Researcher: The target, RQC P-site tRNA stabilizing factor from Desulfurobacteriaceae, ends in a leucine, and that terminal residue lies within the site our antibody Fv covers.

The target sequence is MRLDQFLKLSRIVKRRSQAKELCDLKVVKVNGQVAKPSREVKVGDTIEIDTVSRYVKFTVREIPSGKNVSKKKARELIEIIEDKKKDIREIIDLL

The starting design is VH: QITLKESGPTLVKPTQTLTLTCTFSGFKPDPSYVGESWIRQPPGKALEWLASIDQDGNKDYNPSLKSRLTVTKDTSKNQVVLTMTNMDPVDTATYYCARDFYNLFLYWGQGTLVTVSS VL: DIQMTQSPSSLSTSVGDRVTITCRASQDIYYFLAWYQQKPGKAPKLLIYDASQRNSGVASRFSGSGSGTDFTFTISSLQPEDVATYFCQQSMSKTPTFGQGTKLEIK

Co-folded model of the target and the binder:
Amino acid sequence: MRLDQFLKLSRIVKRRSQAKELCDLKVVKVNGQVAKPSREVKVGDTIEIDTVSRYVKFTVREIPSGKNVSKKKARELIEIIEDKKKDIREIIDLL
Amino acid sequence: QITLKESGPTLVKPTQTLTLTCTFSGFKPDPSYVGESWIRQPPGKALEWLASIDQDGNKDYNPSLKSRLTVTKDTSKNQVVLTMTNMDPVDTATYYCARDFYNLFLYWGQGTLVTVSS
Amino acid sequence: DIQMTQSPSSLSTSVGDRVTITCRASQDIYYFLAWYQQKPGKAPKLLIYDASQRNSGVASRFSGSGSGTDFTFTISSLQPEDVATYFCQQSMSKTPTFGQGTKLEIK
Repeated sequence: MRLDQFLKLSRIVKRRSQAKELCDLKVVKVNGQVAKPSREVKVGDTIEIDTVSRYVKFTVREIPSGKNVSKKKARELIEIIEDKKKDIREIIDLL
Repeated sequence: QITLKESGPTLVKPTQTLTLTCTFSGFKPDPSYVGESWIRQPPGKALEWLASIDQDGNKDYNPSLKSRLTVTKDTSKNQVVLTMTNMDPVDTATYYCARDFYNLFLYWGQGTLVTVSS
Repeated sequence: DIQMTQSPSSLSTSVGDRVTITCRASQDIYYFLAWYQQKPGKAPKLLIYDASQRNSGVASRFSGSGSGTDFTFTISSLQPEDVATYFCQQSMSKTPTFGQGTKLEIK
């Protein structure tokens, strides 16, 4: 399954186009490598999304078989490893 | 203190190539998602992003101008260079360099006005 | 490209007044929107990022809100030093685009 589709079905993003834009900004990594929207996602993959205000890291637990995934089922597709808020003010002197 | 400064010609004739240099200092070791961008502003008009280059040398260009733009970075000199070919009077603008972070423009140079006329 | 449309294009109001500026994106940009202040002859200054987060050193009278396609920038009580042009910018795509700007003046 394509990364952009998986991010939508797991409800990490609301729209598939948002997943594509995040990948184009190079803020999405699969197994430590910057990933294109077309990257194939497999069970056991580790995905990171590192934006200015939030860092999320999770493991893929299941690839859904259908196009429609309930909110409850979406939570079961991933296991969160890390989810933290970021504040640009804490890091501005590093830039 | 982080600083950026644009340098290059202020007057260019139509069809000529513009070369601008951004010199930057005061930067600490770069975190991920940091880069430098070129942004221009025609007098009294909106800002227009031109090009970006990151710490790994990855480049992005404004699609409408991509055939005319080249951006390069020399980390040993703390410089980013923009080249824009086939200049036209409509390209008259103040040209800024900026340090970008997650596609946000946090630090800006003072800008340099480039006038394109005969 | 994602087009950003600001309203109004100019605004003249009094010190102490509440100022509201809107920005509309041509497609859903989630919350990836920034606001900049540009004083005459100066480079822009980042005020707000991710729709509502204030940058370091930005006064609390400046705020932002919205998500999706419709965003609002507010100055709760206009000060004389706030005379400037204000721009929105989407930070969603690798091709950043800016609104046309709103010129703010004091009566």

Modeller: Every structure and outcome here reflects a computed view of the interface, with nothing measured at the bench. Numbering runs sequentially along each chain. Antibody residues are marked heavy or light, and the rest are the target's. Each mutant is compared with the parent, the best design so far.

Researcher: What does heavy N58D do in CDR-H2?

Modeller: It is predicted to improve binding and becomes the parent. The asparagine rests against target Lys26, whereas aspartate forms a salt bridge with it. Heavy Asp54 and heavy Asp56 also gain bridges to that lysine, suggesting that an acidic cluster suits its positive charge.

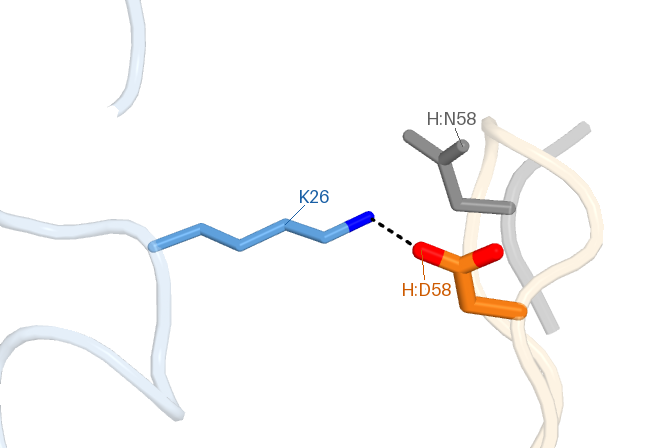
Heavy N58D beside target Lys26, with the old side chain gray, the new one orange and the target blue. Here and below, any dashes link polar atoms that lie close in one sampled model; the text follows the consensus of the predictions, so the two can differ.

Researcher: And light M92V, in CDR-L3?

Modeller: That ranks far worse. Methionine lies against Gln18 and Glu21 on a target helix, and with valine the complex cannot be placed reliably. A short, branched side chain may lack the necessary reach.

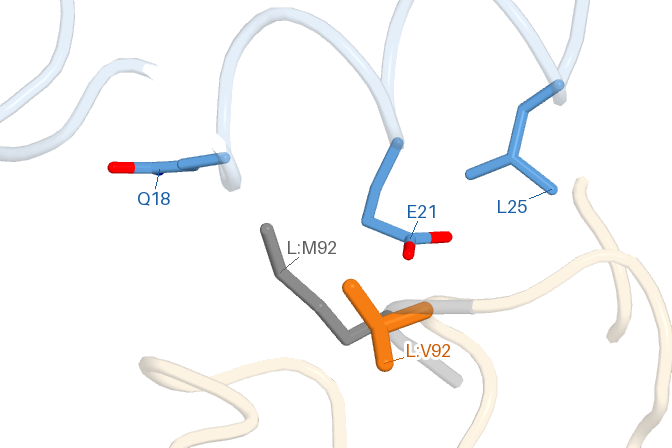
Light M92V with target Gln18, Glu21 and Leu25.

Researcher: How about heavy D60Y + heavy N103Q + light K94L?

Modeller: This mutant is superior by the score, so all three carry forward. In CDR-L3, light Leu94 keeps the lysine's contact with Asp24 and adds Leu25, a plausible hydrophobic match. Heavy Gln103 meets Leu25 as the asparagine does, and heavy Tyr60 grazes Lys26 where aspartate has no stable partner. Heavy Tyr102 also gains a hydrogen bond to the target's Asp50 backbone. No single substitution can take the credit.

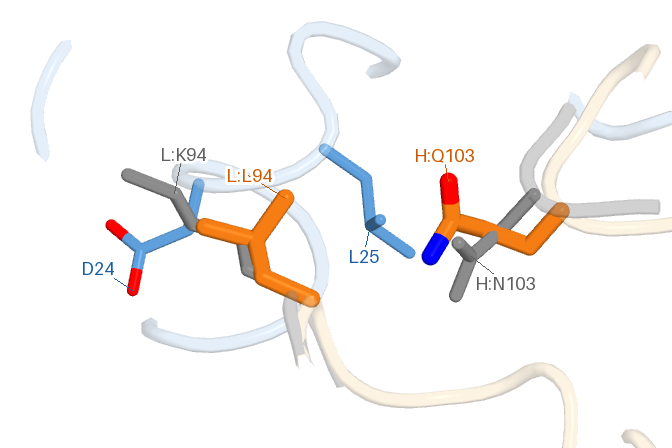
Light K94L + heavy N103Q with target Asp24 and Leu25.

Researcher: What happens with heavy Y102N, in CDR-H3?

Modeller: It is predicted to bind much more weakly. Tyrosine fits against target Val27, Asp50, Thr51 and Val52, hydrogen bonding to Asp50 and Lys86. Asparagine only skims the patch and loses those bonds, while light Phe32 loses Thr51. The small amide probably cannot fill the ring's space.

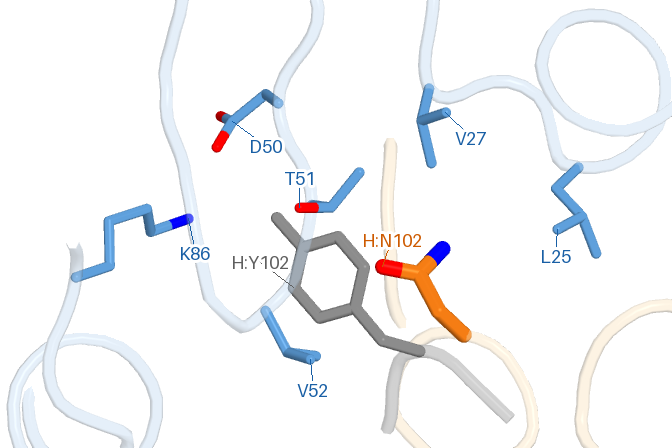
Heavy Y102N with target Val27, Asp50, Thr51, Val52 and Lys86.

Researcher: What of heavy F27L, in CDR-H1?

Modeller: The ranking hardly moves, and the parent stays. Either side chain merely brushes the terminal Leu95, so little seems to be at stake.

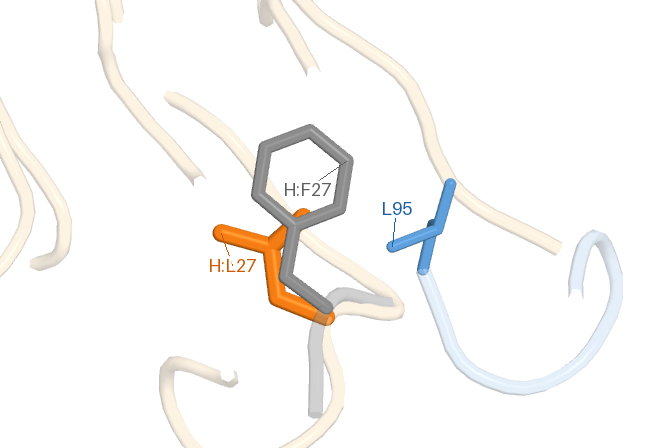
Heavy F27L with target Leu95.

Researcher: And heavy L104V, in CDR-H3?

Modeller: It is predicted to impair binding. Leucine sits against Val52, but valine, a carbon shorter, apparently cannot reach and makes no lasting contact. Heavy Lys28 also loses its contact with target Leu94.

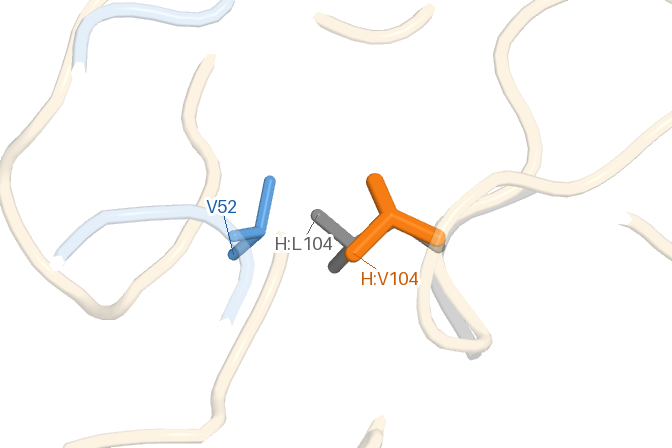
Heavy L104V with target Val52.

Researcher: How does light Y30H fare in CDR-L1?

Modeller: It is about level by the score and is not kept. Tyrosine contacts Lys14 and Gln18 and hydrogen bonds to the Lys14 backbone, while histidine only grazes Gln18. That bond therefore looks dispensable.

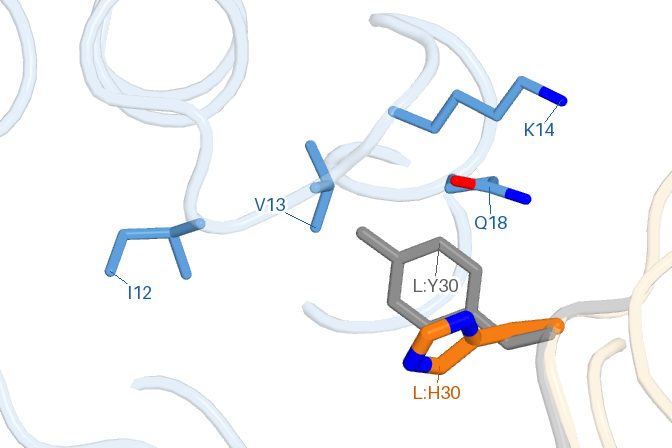
Light Y30H with target Lys14 and Gln18.

Researcher: What about heavy Y60R + R99Y + L104D?

Modeller: Together they rank far worse, with no dependable binding geometry. In the parent, heavy Tyr60 brushes Lys26, heavy Arg99 brushes Leu95, and heavy Leu104 rests on Val52. A charge against that valine could be costly, as could arginine near Lys26, but the effects cannot be separated.

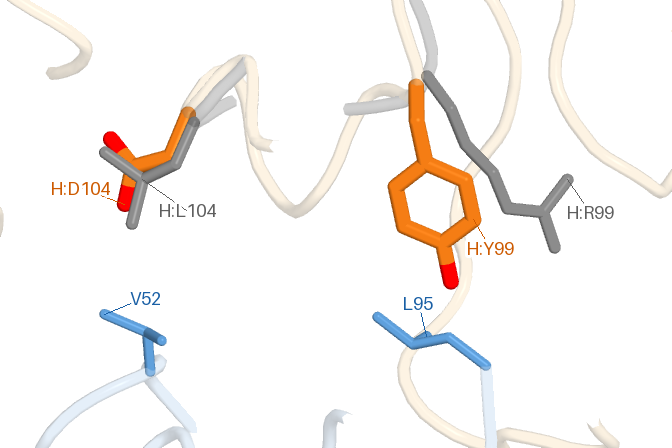
Heavy L104D + R99Y laid onto the parent's pose, with target Val52 and Leu95.

Researcher: And heavy Y102H?

Modeller: It is far inferior by the score. Histidine retains contact with Val27, Thr51 and Val52, plus the bond to the target's Asp50 backbone, but loses the side-chain hydrogen bonds to Asp50 and Lys86. Elsewhere, heavy Phe101 loses Leu95 and heavy Tyr33 gains Lys26. Taken with the asparagine result, this suggests that the position needs tyrosine's full length and hydroxyl as well as a ring.

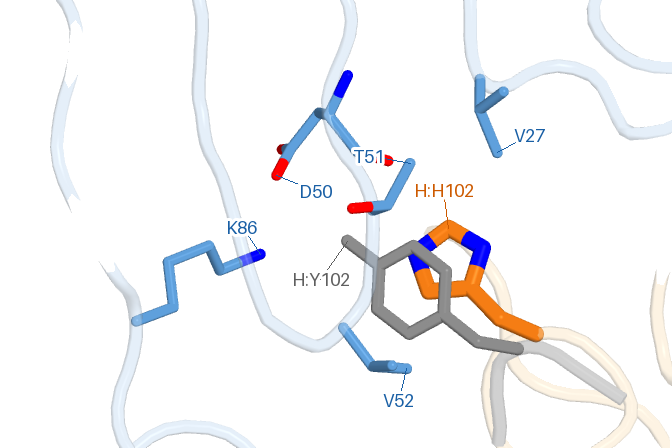
Heavy Y102H with target Val27, Asp50, Thr51, Val52 and Lys86.

Researcher: What does light Y30K do?

Modeller: It is predicted to impair binding severely. The tyrosine's contacts with Lys14 and Gln18 give way to a complex too uncertain to interpret. Since mostly neutral histidine is tolerated, the trouble may be a positive charge near Lys14 and Arg15, or the absence of a ring.

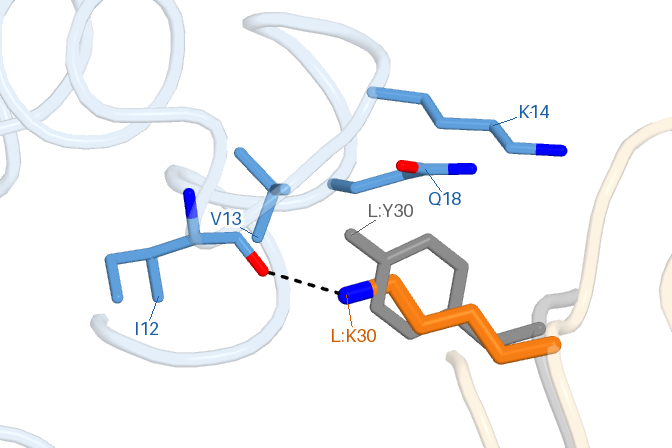
Light Y30K with target Lys14 and Gln18.

Researcher: And next door, light Y31Q?

Modeller: This one ranks better and becomes the parent. Tyrosine has glancing contacts with Thr51 and Ser53, glutamine has no persistent ones, and light Phe32 loses Thr51. The contacts do not explain the gain.

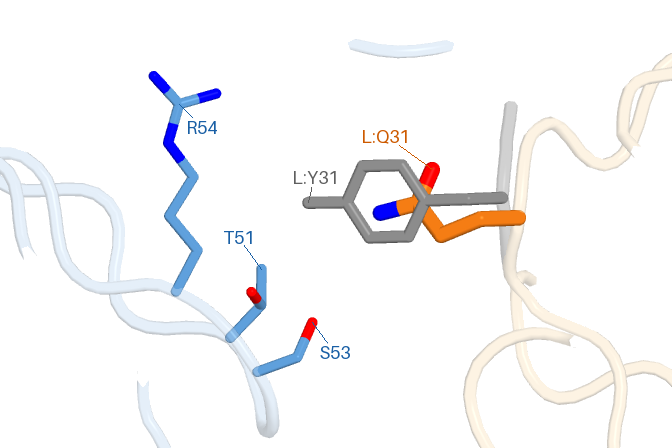
Light Y31Q with target Thr51, Ser53 and Arg54.

Researcher: What comes of light R54F + N55S, in CDR-L2?

Modeller: The mutant is predicted to bind more tightly, and both substitutions stay. Light Phe54 skims Asp87, Ile88 and Arg89, where arginine has no regular contact. At light position 55, faint contacts shift from Ile88 and Ile92 to Ile88 and Arg89, while light Ser56 loses Arg89. Removing a positive charge near Arg89 may help, though neither substitution is seen alone.

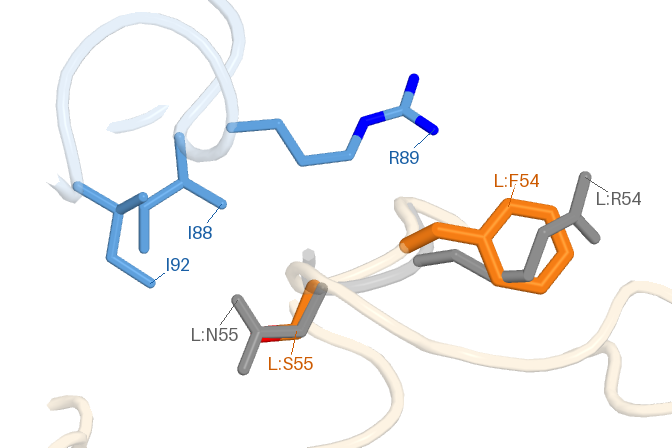
Light R54F + N55S with target Ile88, Arg89 and Ile92.

Researcher: How about light D50Y + L94Y?

Modeller: That pair ranks far worse and yields no trustworthy arrangement. In the parent, light Asp50 hydrogen bonds to Ser53, and light Leu94 lies against Asp24 and Leu25. Bulky rings might crowd either spot, but which matters is unresolved.

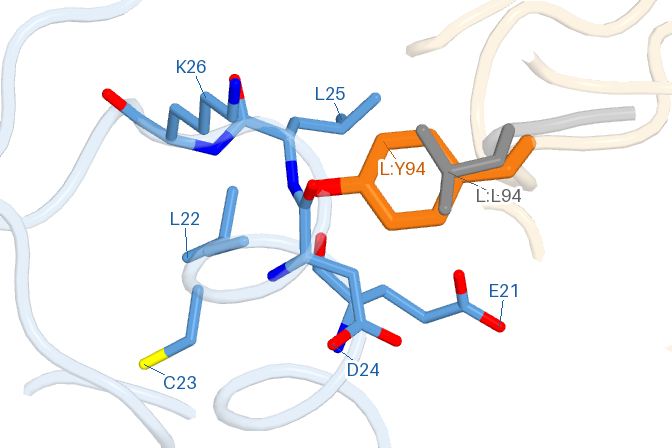
Light L94Y laid onto the parent's pose, with target Glu21 through Lys26.

Researcher: And heavy Y33H + light T95S?

Modeller: Predicted binding is essentially unchanged, so the parent stands. In CDR-H1, histidine keeps Val27 but gives up tyrosine's packing and hydrogen bond with target Asp50. Heavy Tyr102 loses its backbone bond there, and heavy Lys28 loses Asp93. Light position 95, in CDR-L3, has no stable target contact either way.

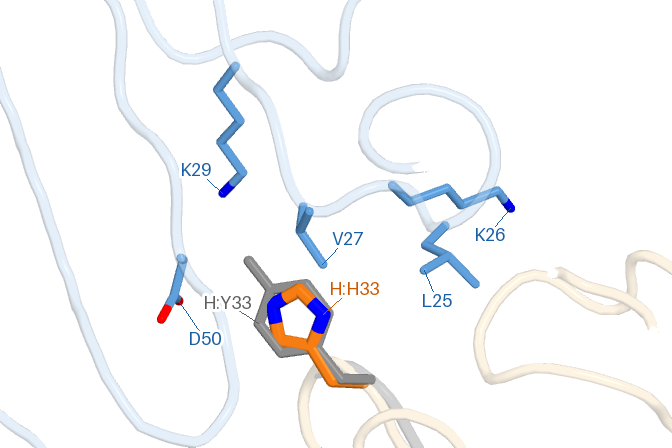
Heavy Y33H with target Val27 and Asp50.

Researcher: What about heavy P29G + light T95S?

Modeller: It ranks about the same and is not adopted. Neither position engages the target consistently, before or after. Heavy Tyr33 loses its hydrogen bond to target Asp50, which again appears expendable.

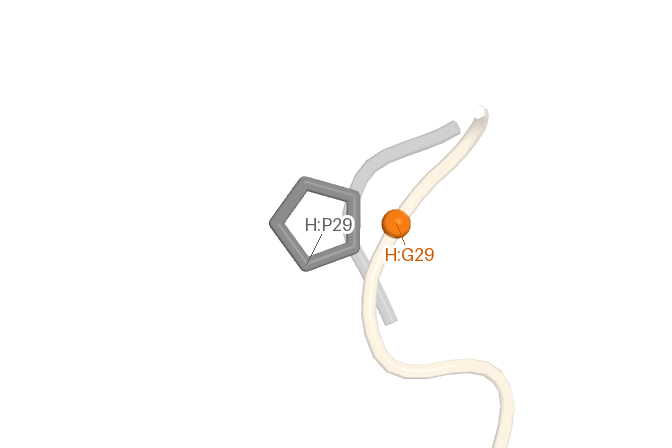
Heavy P29G, with no target residue close enough to draw.

Researcher: How does heavy Y107T + light S55E + light S56T compare?

Modeller: It is inferior by the score. At the end of CDR-H3, threonine loses tyrosine's hydrogen bond to the Ile92 backbone. Light Thr56 trades serine's firm Ile92 contact for faint ones with Arg89 and Ile92, and light Glu55, like serine, only grazes that helix. Heavy Lys28 loses target Asp93 and Leu94, and heavy Tyr33 its bond to target Asp50. A looser hold on the last helix may be responsible, though no substitution can be singled out.

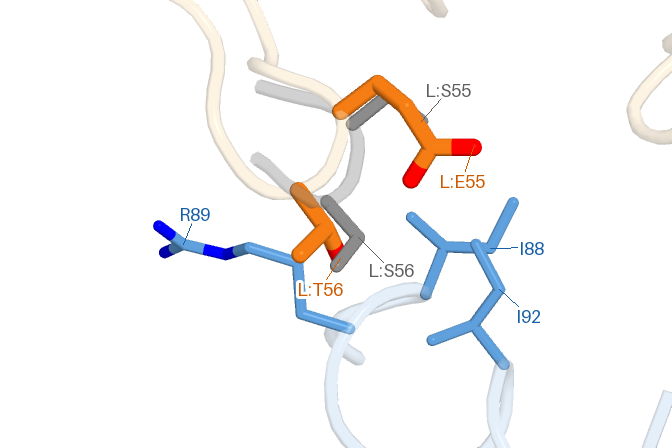
Light S55E + S56T with target Ile88, Arg89 and Ile92.

Researcher: And light S91T, in CDR-L3?

Modeller: No real change in binding is predicted, so serine remains. Both small hydroxyl side chains just reach Leu25, and heavy Lys28 loses Asp93 at no evident cost.

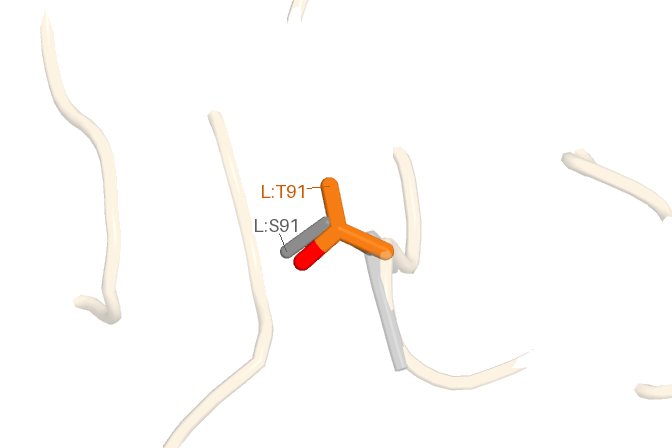
Light S91T, with no target residue close enough to draw.

Researcher: Which design is best overall?

Modeller: The one carrying heavy N58D + D60Y + N103Q and light Y31Q + R54F + N55S + K94L. It ranks far better than the start, and its interface is predicted with confidence.

Its sequence is VH: QITLKESGPTLVKPTQTLTLTCTFSGFKPDPSYVGESWIRQPPGKALEWLASIDQDGDKYYNPSLKSRLTVTKDTSKNQVVLTMTNMDPVDTATYYCARDFYQLFLYWGQGTLVTVSS VL: DIQMTQSPSSLSTSVGDRVTITCRASQDIYQFLAWYQQKPGKAPKLLIYDASQFSSGVASRFSGSGSGTDFTFTISSLQPEDVATYFCQQSMSLTPTFGQGTKLEIK

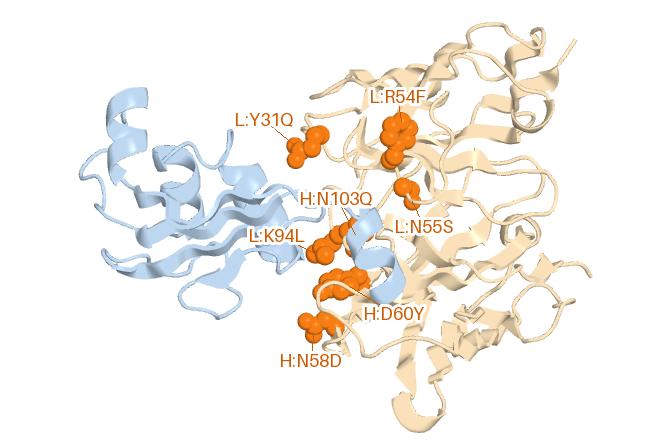
The whole final complex, with the target pale blue, the binder pale orange and side chains that differ from the start as orange spheres.

Researcher: So what does this target want from a binder?

Modeller: The predictions favor a hydrophobic center with well-placed polar partners. Heavy position 102 wants tyrosine, covering Val27 and Val52 while bonding to target Asp50 and Lys86. Heavy Leu104 supplies nonpolar reach to Val52, and heavy Phe101, heavy Leu106 and light Tyr49 gather around Ile88, although no mutant probes those three. Aspartates at heavy 54, 56 and 58 complement Lys26. Light 92 favors long, flexible methionine beside Glu21, and light 30 accepts tyrosine or histidine. Light Leu94 against Leu25 and heavy Tyr107 at Ile92 look useful, on evidence from combined substitutions only.

The predictions argue against shortening heavy Tyr102, heavy Leu104 or light Met92, and against lysine at light 30. More tentatively, they disfavor a charge at heavy 104 and tyrosines placed together at light 50 and 94.